# Side-chain substitutions in a nanobody directed at a SpoVG family protein

An exposed protein surface that mixes nonpolar side chains, charged groups and free backbone poses a chemical problem: a binder must cover the first while replacing the water around the others. The target here was a septation protein of the SpoVG family from Planctomycetota, possibly a single domain of it, and the binder was a nanobody. All structures and binding effects described were computed, and none was measured.

Target sequence: MIDLTDLRFTSAPPHLRASGLLGWVRFVTLDGLVIDGVGVRRTREGIFALSFPERTSRDGTRHAIVRPVDDRTRREIEDAVFDALDIDPEEVQP

Starting nanobody: QVQLVESGGGLVQVGGSLRLSCVVSGSPVSNLETGWYRQAPGKRREMVADINSDGRITYAGSVKGRFTISRDNAKKTSYLQMNNVKPEDTGVYYCRLLLVRDYWGQGTQVTVSS

Co-folded model of the target and the binder:
């Protein structure tokens, strides 16, 4: 579980925010792991999502460095982070 | 439900000091990027001081050396210490917070009198 008392947000520069990358979050797990560099994105349709850090292998394949284990876990992390950032996905309209 | 509440404004004599406070509620983010802006009648709102998420501070040239911005992340509070105030410092002072969007307080009036 993430530690909301140590959640940090770094805003992206204006040209990236215009393209939908709003910034990055850093949080600490209850077991003491720092998870950093998690992107906060908004699509043109107004849908918010977290983009977990990846590396790219030599053949161009992307591999997650860290990611939620399943979709339910992803939603739990996203709900907590978006609430902390004052994002209400139910109020977003096309 | 992010809200910003400024306080500490009022009447101050030229050369005096005043301390403004801005309390941020509705976000548990610990490294809030905050700033202070001001607006005199008939003029555009201008930046006075800013602390980014890394804690780096930027001042407008007109206040450098006289004003000091600081923050207390545990209390979610940003401060603007105004020293050696001048008549041109008169205006409404607004607290700004940058998260996924900008948030602004209602503003607090500072009036510098001779």
């Amino acid at each position: 579980m993430i530690d909301l008392t140590d959640l940090r947000f770094t805003s992206a520069p204006p040209h990236l925010r215009a393209s939908g990358l709003l910034g990055w979050v850093r949080f600490v797990t209850l077991d003491g792991l720092v998870i950093d560099g998690v992107g906060v994105r908004r699509t043109r349709e107004g849908i918010f999502a977290l983009s977990f850090p990846e590396r790219t292998s030599r053949d161009g394949t992307r591999h997650a460095i860290v990611r939620p284990v399943d979709d339910r876990t992803r939603r739990e992390i996203e709900d907590a982070v978006f609430d902390a950032l004052d994002i209400d996905p139910e109020e977003v309209q096309p | 439900q992010v809200q910003l509440v400024e306080s500490g404004g009022g009447l101050v004599q030229v050369g005096g000091s005043l301390r403004l406070s801005c309390v941020v509620s509705g976000s548990p983010v610990s490294n809030l990027e905050t700033g202070w802006y001001r607006q005199a009648p008939g003029k555009r709102r201008e930046m006075v001081a800013d602390i980014n998420s890394d804690g780096r501070i930027t001042y407008a040239g007109s206040v450098k050396g006289r004003f000091t911005i600081s923050r207390d992340n545990a209390k979610k509070t940003s401060y603007l210490q105004m020293n050696n105030v001048k008549p041109e410092d008169t205006g409404v002072y607004y607290c700004r917070l940058l998260l996924v969007r900008d948030y602004w307080g209602q503003g607090t009036q500072v009036t510098v009198s001779s």

Numbering is sequential along each chain and follows no antibody scheme. Each mutant was built on the best design so far, called the parent, and compared with it. All substitutions were in the binder.

## CDR1 and CDR3 at the target surface

P28->K/I57->T was computed against the starting nanobody, and the outcome was positive for binding. K28 in CDR1 rested against target A84 as proline had, while position 57 in CDR2 had no lasting contact in either form. The contacts did not explain the gain or assign it to either substitution. Both were carried forward.

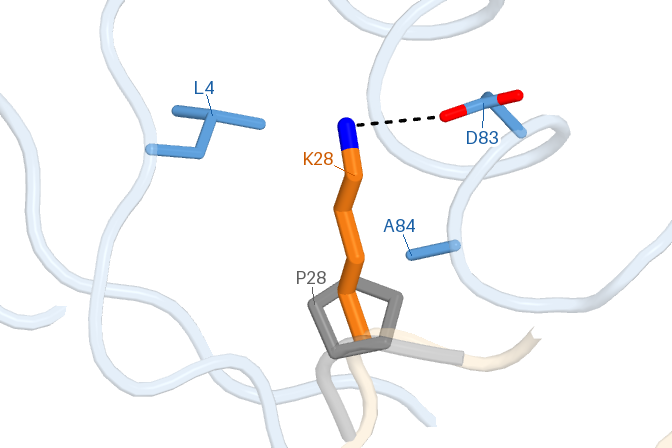
P28->K near target L4, D83 and A84, with the old side chain gray, the new one orange and target residues blue. Here and below, any dashes link polar atoms that lie close in one sampled model; the text goes by what most predictions agree on, which may be fewer bonds.

For N31->H/V100->Q, the model expected binding to fall. H31 gained a hydrogen bond to target R8 but lost the one to the F9 backbone. In CDR3, Q100 bonded to the target D86 backbone but gave up valine's packing against F9, L22 and L85. An amide plausibly suited that nonpolar patch poorly, although either substitution could have been responsible.

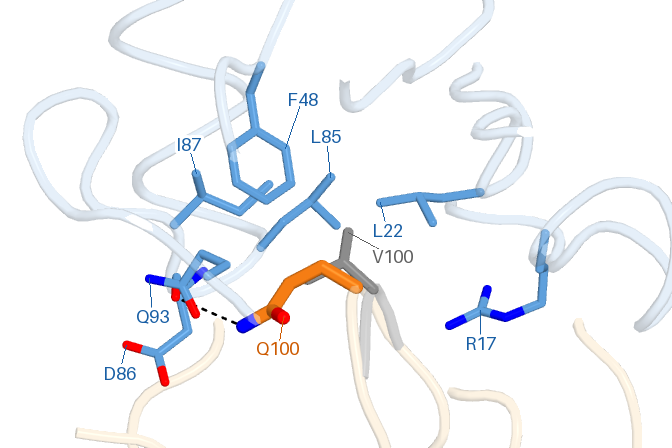
V100->Q with target R17, L22, F48, L85, D86 and I87.

As long as S27->F/R101->I was included, the binder was predicted to underperform the parent. Phenylalanine could not reproduce serine's hydrogen bond to the target A84 backbone. Isoleucine lost arginine's salt bridge and hydrogen bond to target D86 and only grazed R17. Both swaps removed polar anchors while adding little packing of their own.

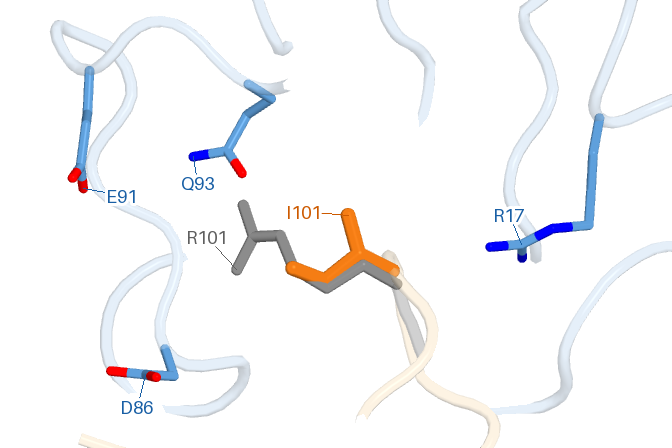
R101->I with target R17, D86, E91 and Q93.

With V100->I in place, the target was predicted to be engaged about as well as by the parent. Isoleucine kept the backbone hydrogen bond to target R17 and the packing against L22, L85 and I87, though not F9. The patch apparently accommodated an extra carbon, but the substitution was not retained.

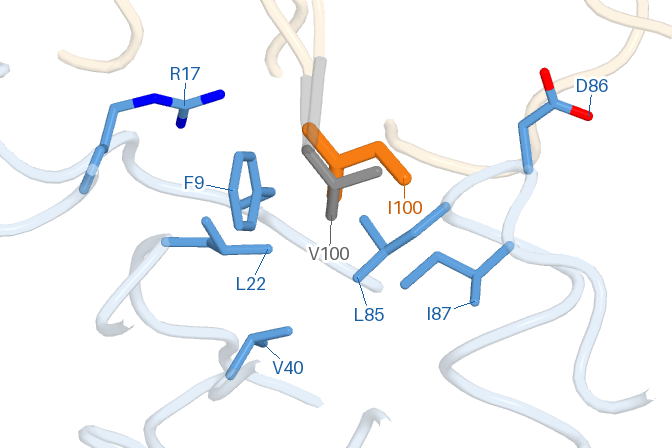
V100->I with target F9, R17, L22, L85 and I87.

## The rim of the site

In this binder, L98->Y/Y103->P was predicted to reduce binding sharply. L98 had lain against target S11, and Y103 had both covered and hydrogen-bonded to target D86. No reliable complex emerged, so new contacts could not be read. Proline lacks tyrosine's hydroxyl and constrains the backbone, which may have disturbed CDR3.

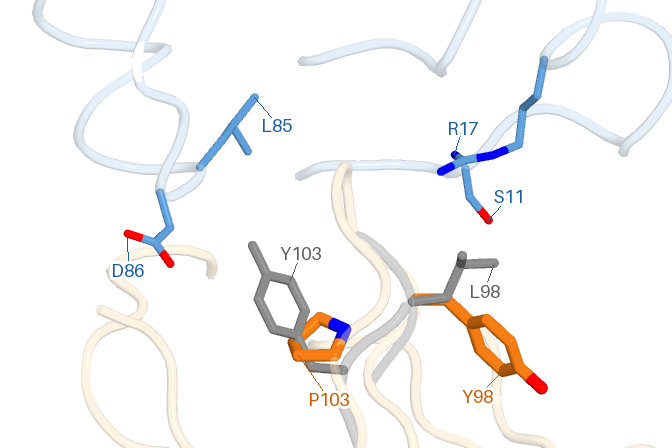
L98->Y/Y103->P with target S11, R17, L85 and D86.

The computation for S53->L gave much weaker binding to the target. The CDR2 serine had sat against target T10 and hydrogen-bonded to it, whereas the mutant could not be placed with confidence. This lone substitution suggested that the position needed small size, a hydroxyl or both.

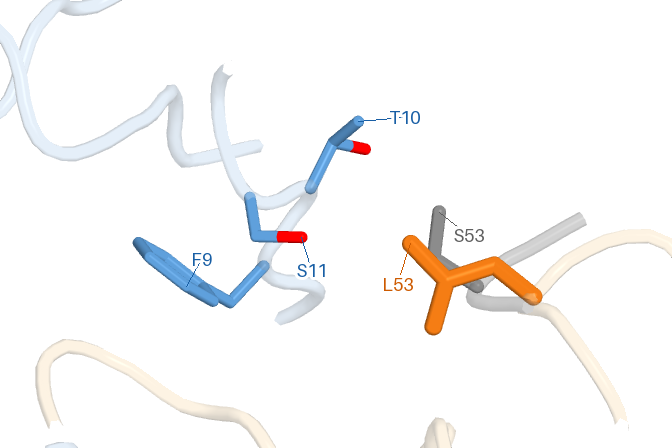
S53->L with target F9, T10 and S11.

L99->D was computed against the parent, with a negative outcome for binding. Aspartate kept the backbone hydrogen bond to target R17 but lost leucine's packing against F9 and L85. Binder S27 and N31 also lost their bonds to the target backbone. A carboxylate was probably costly to strip of water beside these nonpolar residues.

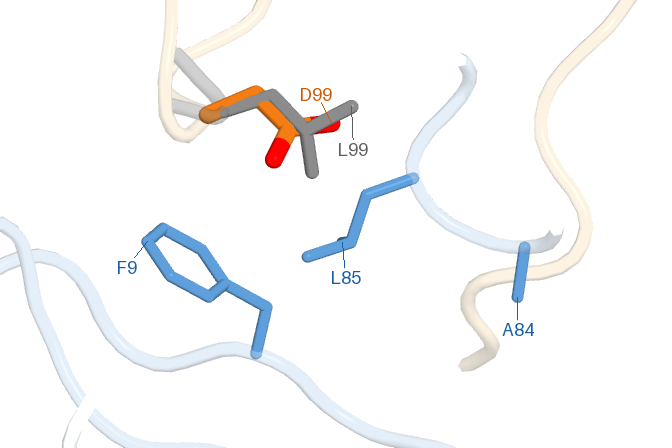
L99->D with target F9, A84 and L85.

For E33->Q/Y103->L, binding was expected to fall. Q33 in CDR1 did not maintain glutamate's hydrogen bond to target S11, and L103 merely brushed target D86. Binder L99 also loosened from target F9 and R17. The separate costs of these losses were unresolved.

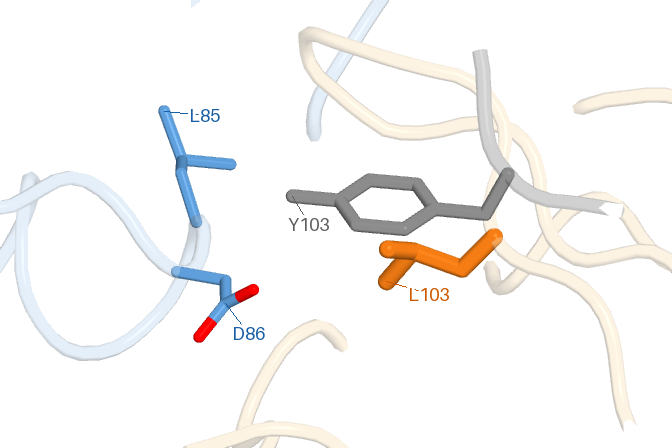
Y103->L with target L85 and D86.

Carrying S30->G/Y103->N, the binder was predicted to trail the parent. G30 retained the backbone pairing with target L7 but lost serine's additional hydrogen bond there. N103 had no lasting contact, perhaps because asparagine, although polar, was too short to reach target D86.

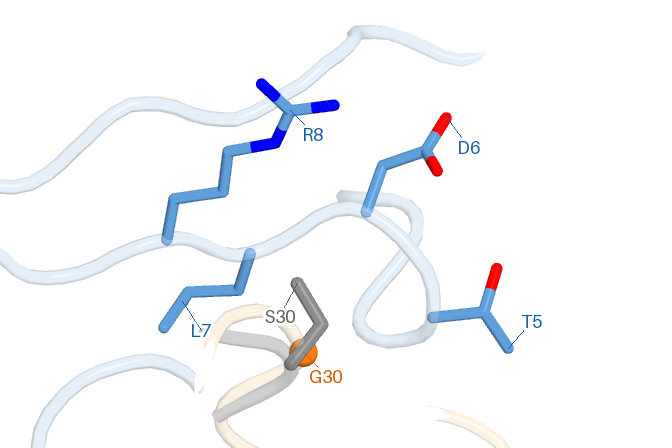
S30->G with target T5, D6, L7 and R8.

## The target strand and adjoining nonpolar patch

With S30->F in place, the target was predicted to be engaged better than by the parent. F30 kept the backbone pairing with target L7 and traded serine's additional hydrogen bond for packing against R8. Arginine's aliphatic stem and flat guanidinium group both suit an aromatic neighbor, which probably accounted for the gain. F30 was carried forward.

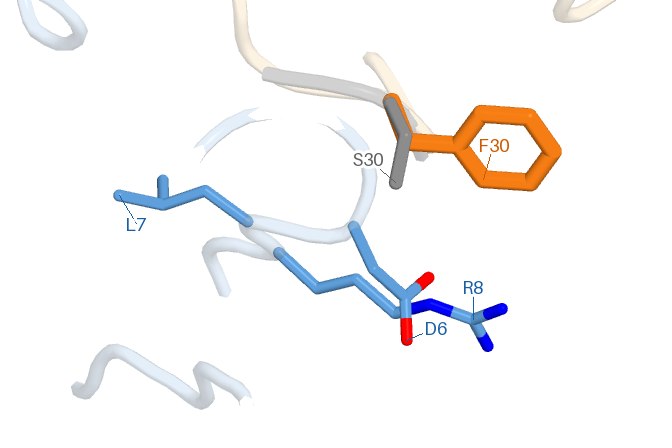
S30->F with target D6, L7 and R8.

N31->Y/L99->E was predicted to reduce binding severely, and it yielded no dependable pose. N31 had touched target R8 and bonded to the F9 backbone, while L99 had packed against target L85. The result echoed the earlier acid at position 99, but the bulky tyrosine could also have contributed.

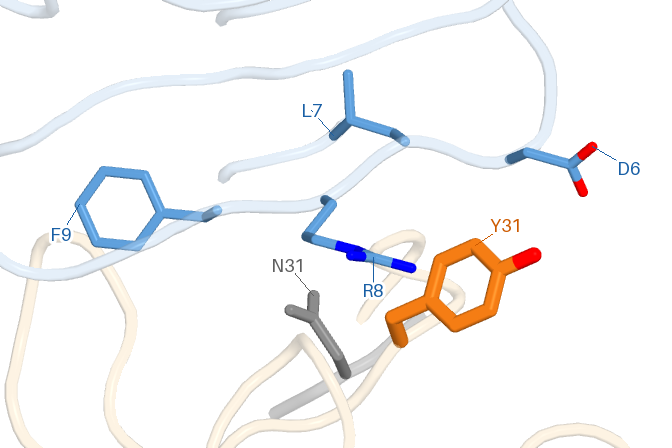
N31->Y with target D6, L7, R8 and F9.

For F30->N/Y103->W, the computation gave much weaker binding. N30 left target R8 and formed hydrogen bonds to D6 and the T5 backbone. W103 still covered target D86 but no longer bonded to it, and binder S27, L99 and R101 also lost contacts. The new polar bonds apparently did not offset these losses.

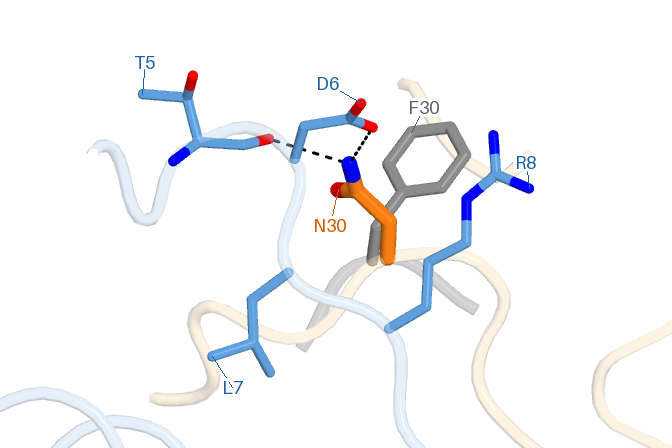
F30->N with target T5, D6, L7 and R8.

Computed against the parent, V29->D/V100->I was strongly negative for binding and gave no trustworthy complex. V29 in CDR1 had packed against target R8 and F9, and V100 against target L22, F48, L85 and I87. Because I100 alone had been tolerated in an earlier parent, the charge placed beside F9 was the likelier cause.

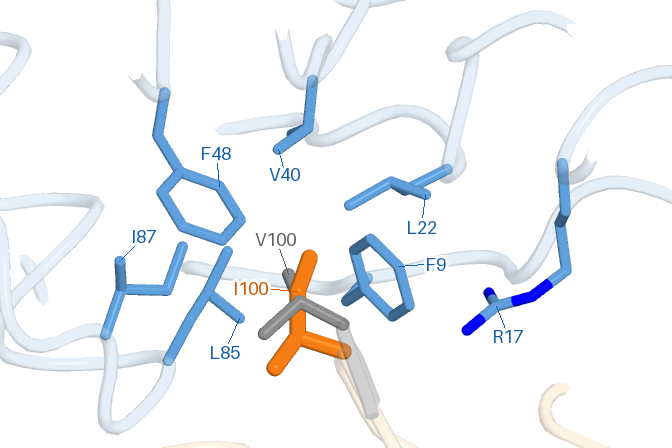
V100->I with target F9, R17, L22, F48, L85 and I87.

## Contacts from the three loops

For E33->Y/L99->T, the model expected binding to drop. Y33 lost glutamate's hydrogen bonds to target S11 and found no stable replacement. The shorter T99 touched target F9 but no longer L85, and binder V100 lost its backbone bond to target R17. Either substitution could have weakened the interface.

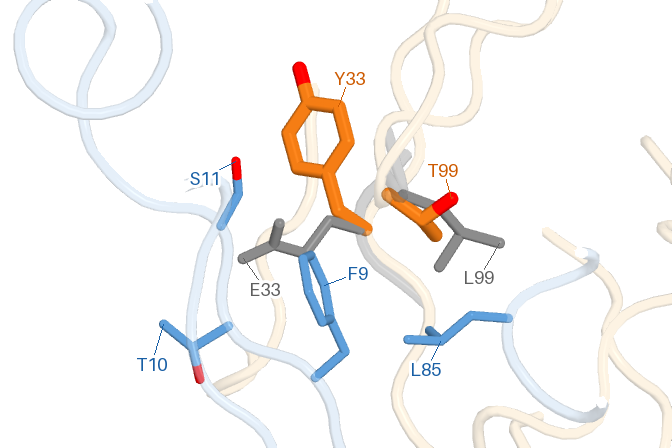
E33->Y/L99->T with target F9, T10, S11 and L85.

With S53->R/Y103->W included, the binder was predicted to fall far short of the parent. The substitutions removed the hydroxyl-bearing residues that had bonded to target T10 and D86, respectively. No convincing pose was obtained, leaving their individual effects unknown.

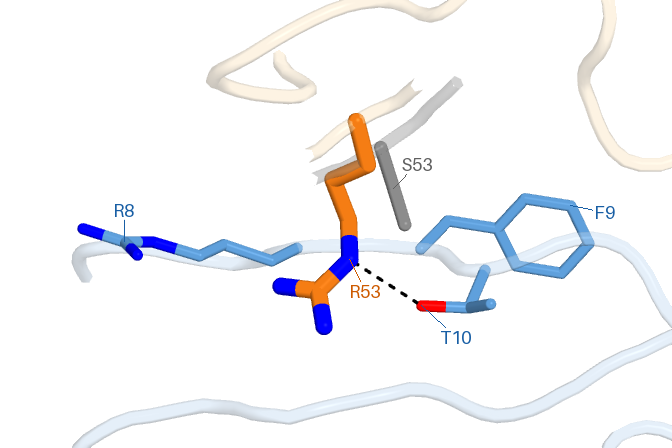
S53->R with target R8, F9 and T10.

With S27->T/V100->I in place, predicted engagement of the target was better than the parent's. T27 preserved the hydrogen bond to the target A84 backbone, and I100 met the same residues as valine. Binder K28 lost its contacts with target D83 and A84, so the contacts offered no clear explanation. Slightly larger side chains may have fitted more snugly, although I100 alone had earlier been neutral. Both were carried forward.

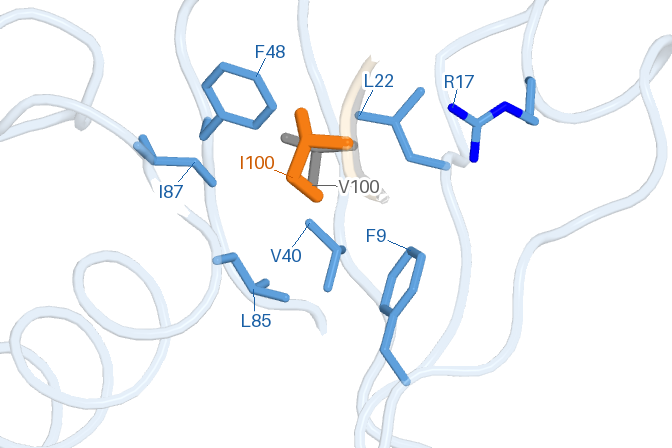
V100->I with target F9, R17, L22, V40, F48, L85 and I87.

In this binder, F30->W was predicted to leave binding essentially unaltered. Tryptophan reproduced both the backbone pairing with target L7 and the packing against R8. One aromatic ring seemed sufficient, and the parent kept F30.

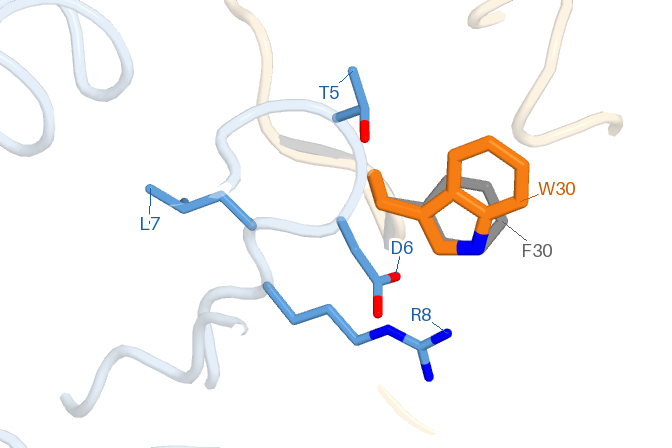
F30->W with target T5, D6, L7 and R8.

The computation for S53->H/L98->P gave far weaker binding. H53 packed against target T10, which serine only skimmed in this parent. P98 lost leucine's packing against target S11 and R17, barely reaching F9 and S11. Proline may have distorted CDR3, but a cost from histidine could not be excluded.

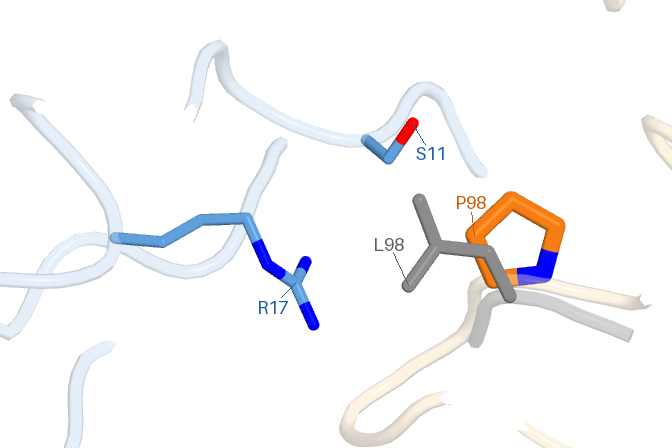
L98->P with target S11 and R17.

E33->I/S53->F was computed against the parent, and the outcome was strongly negative for binding. I33 lost the hydrogen bond to target S11, while F53 leaned against target T10. As with histidine, closer contact from a larger residue at position 53 did not rescue the mutant.

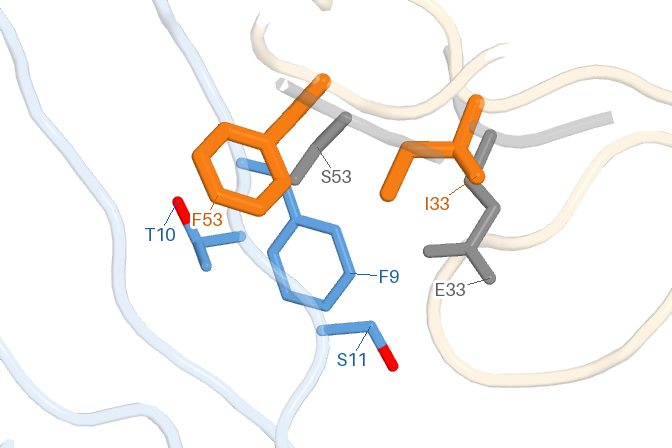
E33->I/S53->F with target F9, T10 and S11.

## The complex and its requirements

The best design overall carried S27->T/P28->K/S30->F/I57->T/V100->I. It was predicted to bind far better than the starting nanobody, and its interface was modelled with moderate confidence.

Final nanobody: QVQLVESGGGLVQVGGSLRLSCVVSGTKVFNLETGWYRQAPGKRREMVADINSDGRTTYAGSVKGRFTISRDNAKKTSYLQMNNVKPEDTGVYYCRLLLIRDYWGQGTQVTVSS

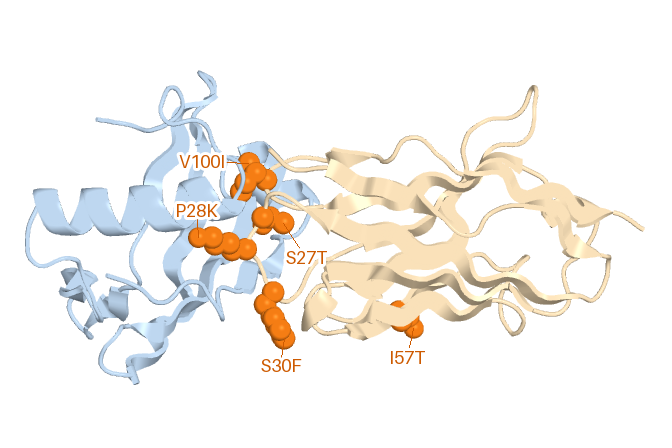
The final complex, with the target pale blue, the binder pale orange and side chains that differ from the start shown as orange spheres.

The predictions favored an aliphatic core in CDR3, with leucine at position 99 against target F9 and L85, and valine or isoleucine at 100 against target L22, F48, L85 and I87. Both positions also bonded through their backbones to target R17. In CDR1, they favored an aromatic residue at 30 over target R8, supported by nonpolar V29 and the bond from N31 to the target F9 backbone.

Around this core, the preferred designs kept a small hydroxyl at 27 for the target A84 backbone, E33 and L98 for target S11, serine at 53 beside target T10, and R101 and Y103 for target D86. The predictions argued against acidic or polar residues at 29, 99 and 100, bulk at 53, proline at 98 or 103, and replacement of the polar anchors. Most of these preferences were inferred from paired substitutions, and only those at positions 30, 53, 99 and 100 had support from single ones.